# Reading an antibody interface on a Faecalibacillus DUF4351 protein

The target is a DUF4351 domain-containing protein from Faecalibacillus, possibly a single domain of it: EGEVLGLEKGETIGIEKGKSDTLKEQLKVKLGTLSRPLENQLTNTSLEKLNELTLNIFNVTNEEDVLKIIN

The starting binder is an antibody Fv: VH: QVQLQQSGAELAKPGASVNLSCKASGYTFTKYHIHWVKQRPGQGLEWIGYIIPKKGYTSYNQQFKDKATLTADKSSSTAYMQLSRLTYEDSSVYYCARENQSPEYDIYAMDVWGTGTTVTVSS VL: DVLMTQIPLSLPVSLGDQASISCRSSQNLSNSNGNNYLEWYLQKPGQSPKLLIYKASNRASGVPDRFSGSGSGTDFTLKISRVEAEDLGVYYCFQTFHIKLTFGSGTKLEIK

The site centers on a target helix bearing R36, P37, N40, Q41, T43 and N44, and on the T33 to S35 loop leading into it. VH lies along this helix and reaches target E16 and N71. VL meets the loop, R36, P37 and a separate polar patch made of N62, E63 and E64.

Binder residues are marked VH or VL, and numbering is sequential along each chain. All structures and binding effects here are computed, not measured in a laboratory.

## 1. VH D106->F

VH D106, in CDR-H3, has no steady contact with the target. For this substitution, predicted binding is higher, and the variant becomes the running best.

The new ring rests against target L67, while VH Q101 trades its backbone hydrogen bond to target Q41 for one through its side chain. The gain probably comes from covering a greasy leucine, which aspartate is poorly suited to do.

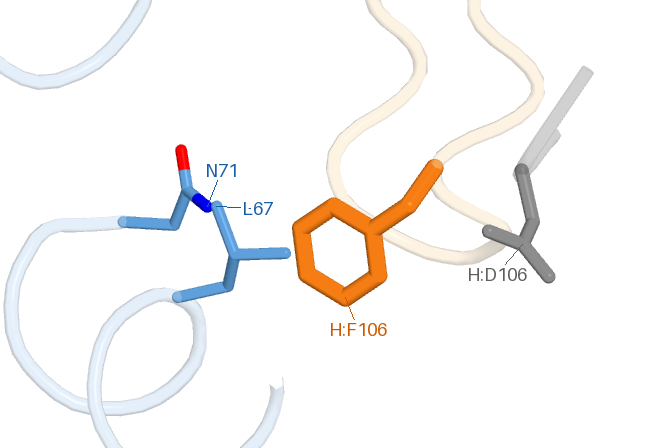
VH D106->F near target L67 and N71, with the old side chain gray, the new one orange and target residues blue. Dashes in these pictures mark polar contacts in a single prediction; a bond that most other predictions lack is treated as absent in the text.

## 2. VH Y50->R and VH Y108->D

VH Y50, in CDR-H2, lies against target R36 and N40 and hydrogen-bonds to N40. VH Y108, in CDR-H3, covers target P37 and Q41. For the binder carrying both substitutions, modelled association is disfavored relative to the running best.

VH R50 keeps the N40 bond but puts positive charge near target R36, and VH D108 touches only P37. Target R36 also loses its side-chain bond from VL T96 and its contact with VL I99, and Q41 loses its bond from VH Q101. Repulsion and lost aromatic surface could both contribute.

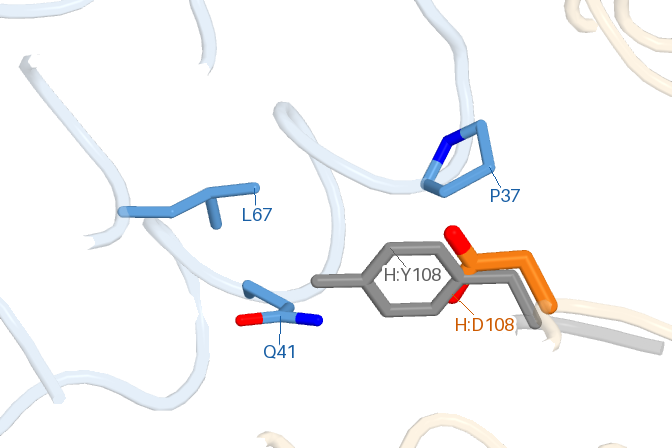
VH Y108->D beside target P37, Q41 and L67.

## 3. VL Y37->F

VL Y37, in CDR-L1, sits against target S35 and P37. Assessed against the target, this variant shows a large loss in predicted affinity.

No reliable bound arrangement emerges. Only a hydroxyl has gone, and it made no evident hydrogen bond to the target, so the contacts do not explain the loss.

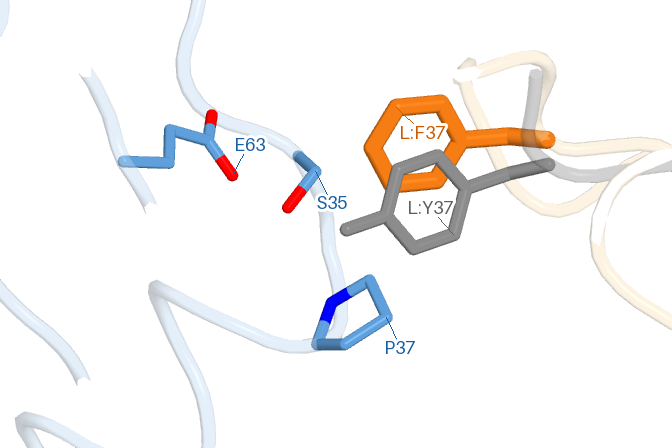
VL Y37->F laid onto the earlier design's pose, with target S35, P37 and E63.

## 4. VL N33->D and VL L101->E

VL N33, in CDR-L1, nestles against target N62 and E64, hydrogen-bonding to N62 and to the backbone of E63 and E64. VL L101, in CDR-L3, touches target R36. For this pair, computed binding is much lower.

The complex cannot be placed with confidence. Aspartate lacks the amide hydrogen donor and would face an acidic patch, while glutamate could be costly to bury even near an arginine. Either might be responsible.

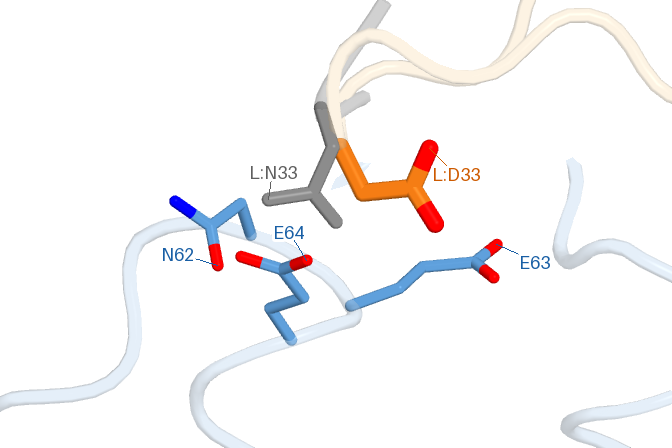
VL N33->D laid onto the earlier design's pose, with target N62, E63 and E64.

## 5. VH H33->F

VH H33, in CDR-H1, leans on target N40. With phenylalanine here, predicted association is on par with the running best, which stays unchanged.

The new ring also meets N40, though VH I52 loses its contact with that residue. The histidine's polar nitrogens appear dispensable.

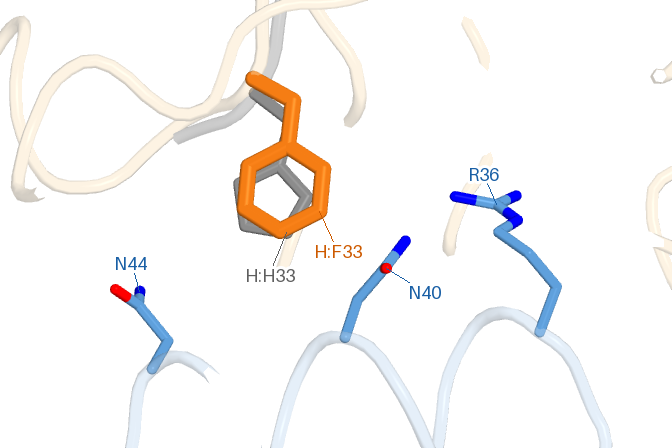
VH H33->F with target R36, N40 and N44.

## 6. VL F97->W

VL F97, in CDR-L3, lies along target T33, L34 and S35 and forms a backbone-to-backbone hydrogen bond with R36. The tryptophan variant shows a large loss in modelled affinity.

It has no dependable docking position. The bulkier indole may not fit against the loop without displacing the backbone that holds target R36.

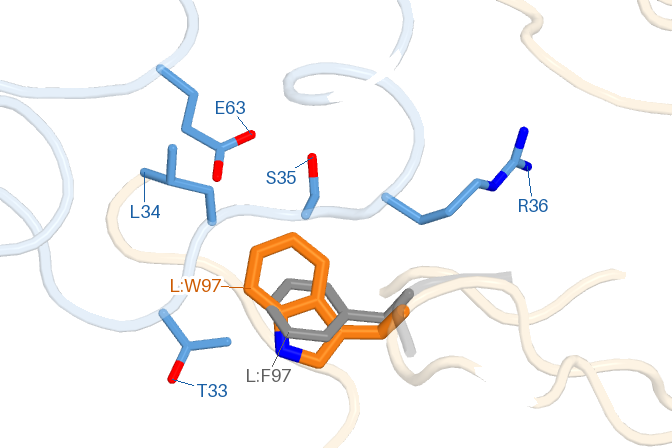
VL F97->W laid onto the earlier design's pose, with target T33 through R36 and E63.

## 7. VL I99->W

VL I99, in CDR-L3, contacts target R36. For this substitution, predicted binding is steady, and the running best keeps isoleucine.

The tryptophan only grazes R36. This position seems to have room for a large ring but little use for it.

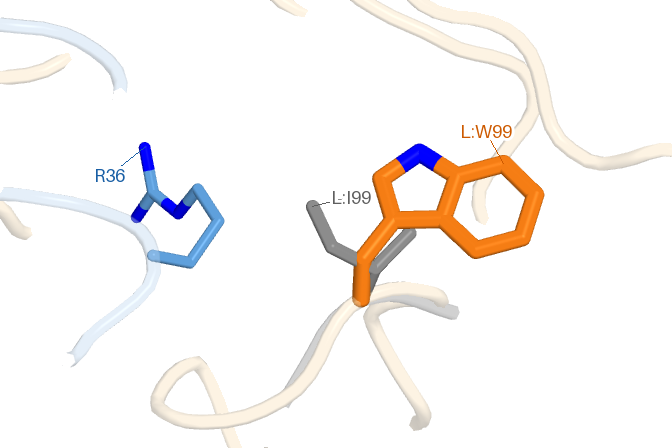
VL I99->W beside target R36.

## 8. VL T96->Y and VL I99->W

VL T96, in CDR-L3, hydrogen-bonds to target R36 through both backbone and side chain, and VL I99 touches the same arginine. For the binder carrying both rings, computed association is strongly disfavored relative to the running best.

VL Y96 keeps the backbone bond and reaches target P37, but the side-chain bond is gone. VL W99 contacts R36, and at target Q41 a touch from VH P103 replaces the bond from VH Q101. Since VL I99->W alone is neutral, the likely cause is the loss of threonine's small, well-placed hydroxyl, or crowding by the rings together.

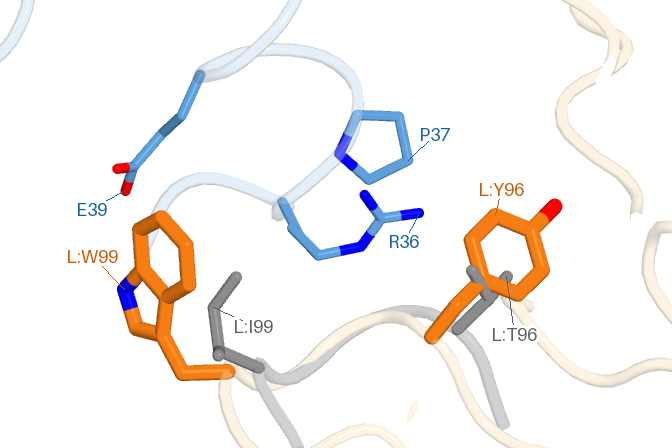
VL T96->Y and VL I99->W with target R36, P37 and E39.

## 9. VH H33->L and VH K54->N

VH H33 rests on target N40, and VH K54, in CDR-H2, rests on target N44. This variant shows a gain in predicted affinity and becomes the running best, carrying both substitutions forward with VH F106.

VH L33 keeps the N40 contact and VH N54 hydrogen-bonds to N44, although VH K55 gives up its bond to the target T43 backbone. A better fit by leucine or the new amide pairing could explain the gain, and this variant cannot separate them.

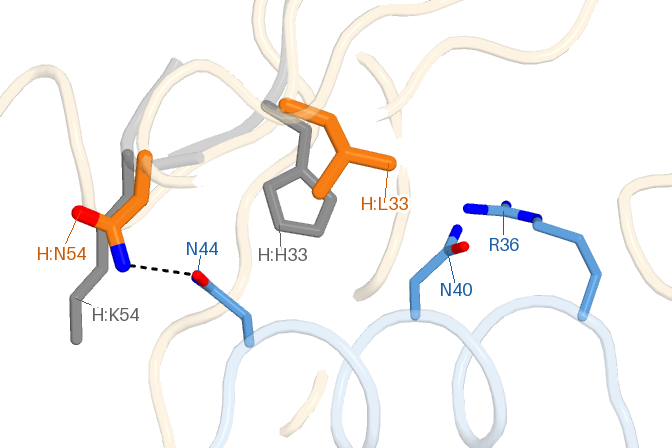
VH H33->L and VH K54->N with target R36, N40 and N44.

## 10. VH F106->M

VH F106 covers target L67. With methionine, modelled binding is steady, and phenylalanine is retained.

The methionine only brushes L67. Close aromatic packing therefore seems optional, and the earlier gain may owe something to simply replacing aspartate with a nonpolar residue.

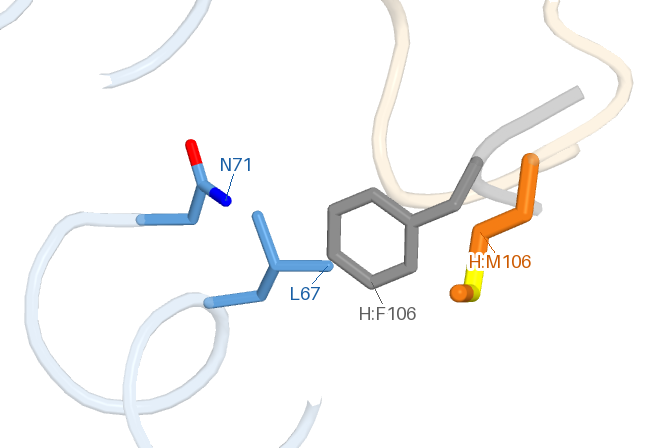
VH F106->M near target L67 and N71.

## 11. VH Y50->R

VH Y50 lies against target R36 and N40, with a hydrogen bond to N40. For the binder carrying this substitution alone, predicted association is disfavored relative to the running best.

The N40 bond survives, but the packing against R36 and N40 does not. VH I52 leaves N40 and VL I99 leaves R36, and a new bond from VH K55 to the target T45 backbone does not make up for it. Both arginine variants suggest that the ring matters in addition to the hydrogen bond.

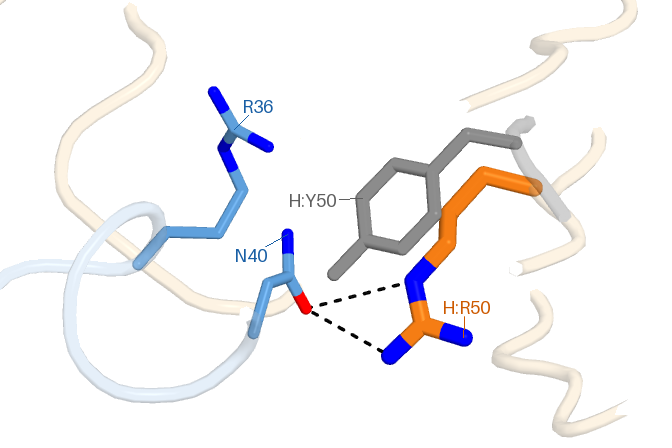
VH Y50->R with target R36 and N40.

## 12. VL N33->G and VL Y37->S

VL N33 bonds into the target's N62 to E64 patch, and VL Y37 covers target S35 and P37. With both shortened, the variant shows a large loss in computed affinity.

The glycine scarcely reaches N62 and E63, and the serine scarcely reaches P37. CDR-L1 gives up hydrogen bonds and buried surface together, so the cost cannot be assigned to either substitution.

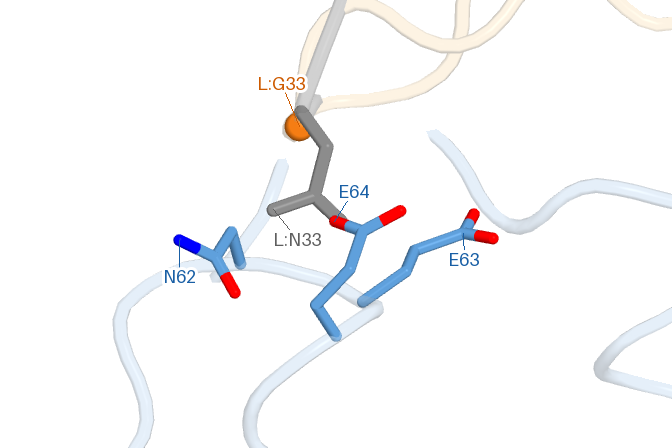
VL N33->G with target N62, E63 and E64.

## 13. VH I52->L

VH I52, in CDR-H2, spans target N40, T43 and N44. For leucine here, predicted binding is steady, and isoleucine stays.

Leucine touches only T43, and VH N54 loses its bond to N44. Meanwhile VH K55 regains the T43 backbone and VH Y57 reaches target K17. The loop appears able to exchange one set of contacts for a comparable one.

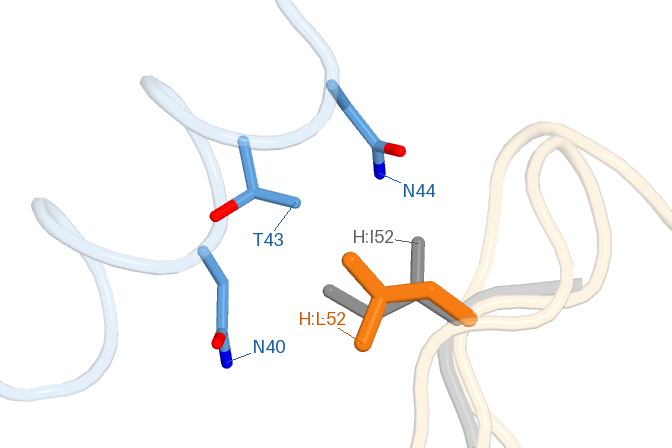
VH I52->L with target N40, T43 and N44.

## 14. VL S32->P and VL N33->R

VL S32, in CDR-L1, touches target N62 and hydrogen-bonds to the E63 backbone, next to the bonds made by VL N33. For the binder carrying this pair, modelled association is disfavored relative to the running best.

Neither new residue keeps a steady target contact. VL N31 also stops packing against target E63, and VL F97 slips off T33. Proline may distort the loop, or arginine may be too long for this close approach.

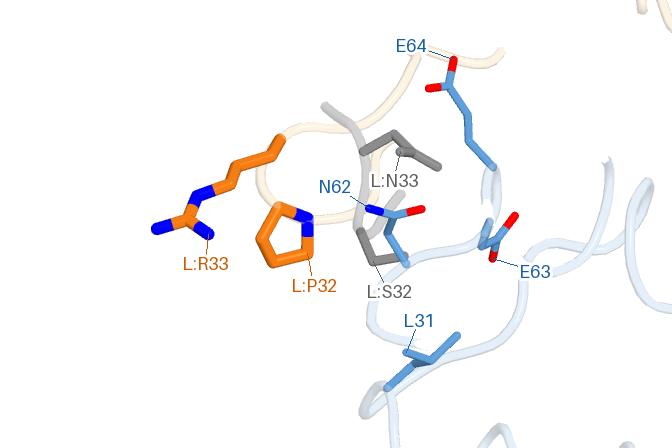
VL S32->P and VL N33->R with target L31, N62, E63 and E64.

## 15. VH F106->Y and VL N31->Y

VH F106 sits on target L67, while VL N31, in CDR-L1, touches and hydrogen-bonds to target E63. The variant shows a large loss in predicted affinity.

No trustworthy complex is obtained. A tyrosine at VL 31 could crowd the space by E63, but the added hydroxyl at VH 106 is not tested alone and may also matter.

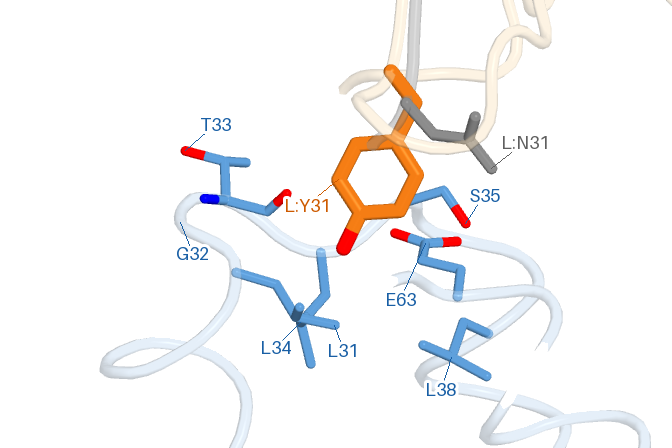
VL N31->Y laid onto the earlier design's pose, with target L31 through S35, L38 and E63.

## 16. VL N33->K

VL N33 hydrogen-bonds to target N62 and the backbone of E63 and E64. For lysine here, computed binding is much lower.

Lysine still lies against N62 and E64, but it makes none of those bonds and no salt bridge. VL N31 loses its bond to E63, and VL S32 loses contact with N62. Despite its acidic side chains, this patch seems to need a short amide's geometry more than an opposite charge.

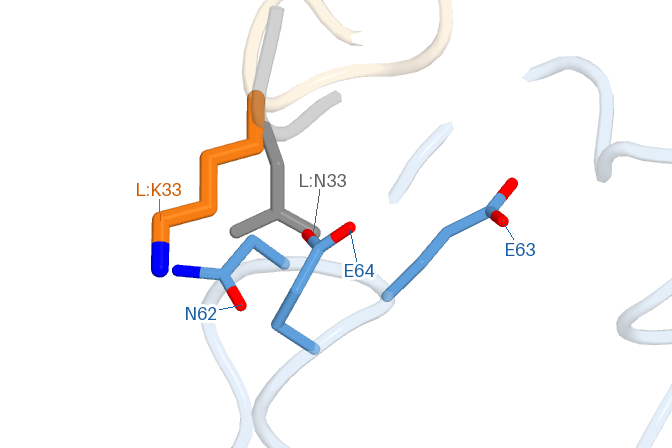
VL N33->K with target N62, E63 and E64.

## 17. VH N54->K

VH N54 hydrogen-bonds to target N44. With the original lysine restored, predicted association is on par with the running best, which keeps asparagine.

The lysine makes only glancing contact with N44. That hydrogen bond thus seems worth little, which points to VH L33 as the likelier source of the gain in variant 9.

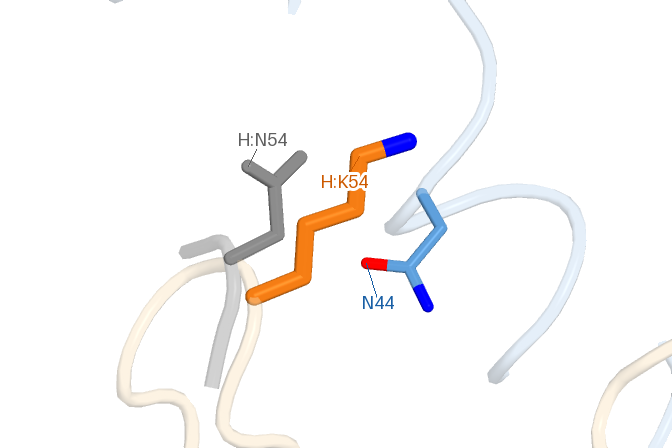
VH N54->K beside target N44.

## 18. VH E99->P and VL Y37->S

VH E99, in CDR-H3, forms a salt bridge with target R36, and VL Y37 covers target S35 and P37. This variant shows a large loss in modelled affinity.

Its position on the target is unresolved. Proline removes the arginine's charge partner and may reshape CDR-H3, while serine removes the ring over P37. Every variant that changes VL Y37 fares poorly, so the salt bridge's own worth remains uncertain.

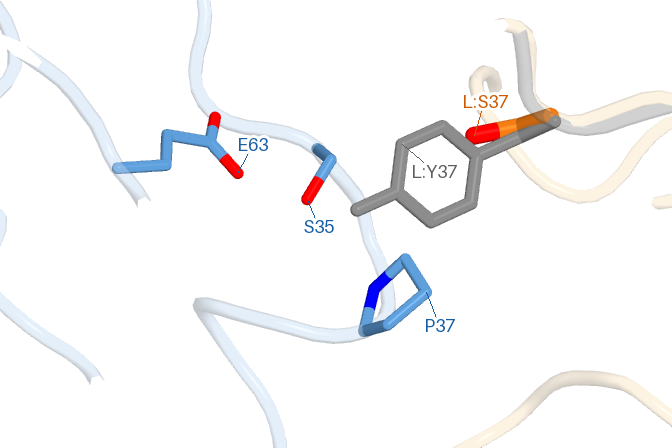
VL Y37->S laid onto the earlier design's pose, with target S35, P37 and E63.

## The final design

The overall best is variant 9, with VH H33->L, K54->N and D106->F and an unchanged VL. It is predicted to bind far better than the starting design, with moderate confidence in the modelled interface.

Its sequence is: VH: QVQLQQSGAELAKPGASVNLSCKASGYTFTKYLIHWVKQRPGQGLEWIGYIIPNKGYTSYNQQFKDKATLTADKSSSTAYMQLSRLTYEDSSVYYCARENQSPEYFIYAMDVWGTGTTVTVSS VL: DVLMTQIPLSLPVSLGDQASISCRSSQNLSNSNGNNYLEWYLQKPGQSPKLLIYKASNRASGVPDRFSGSGSGTDFTLKISRVEAEDLGVYYCFQTFHIKLTFGSGTKLEIK

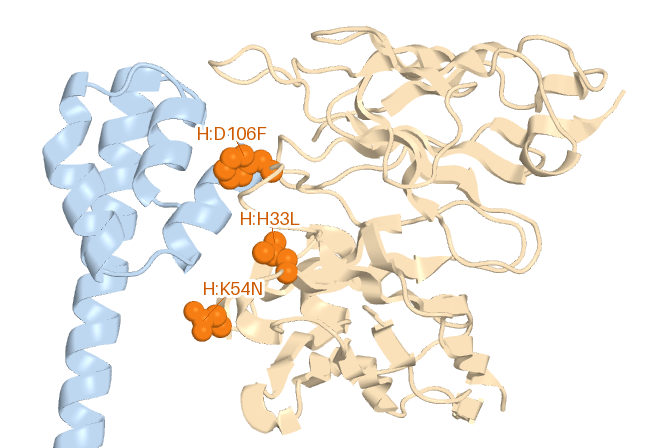
The whole final complex, with the target pale blue, the binder pale orange and side chains that differ from the start shown as orange spheres.

## What this target wants from a binder

The predictions favor a close-fitting surround for target R36 and its neighbors: tyrosine at VH 50, a small hydroxyl at VL T96, phenylalanine at VL 97 along the loop, and tyrosine at VL 37 over P37. VH E99, VH Y108 and VL L101 complete this region and are sensible to keep, though none is changed in isolation.

At the target's N62 to E64 patch, they favor the short polar side chains of VL N31, S32 and N33, with the clearest evidence for N33. The predicted gains lie in VH, with a nonpolar residue at 106 near target L67 and, probably, leucine at 33 against target N40. VH 52, VH 54 and VL 99 tolerate the alternatives tried.

The predictions argue against arginine at VH 50, larger rings at VL 96 or 97, removing the hydroxyl of VL Y37, and trading the hydrogen bonds of VL N33 for a long positive side chain.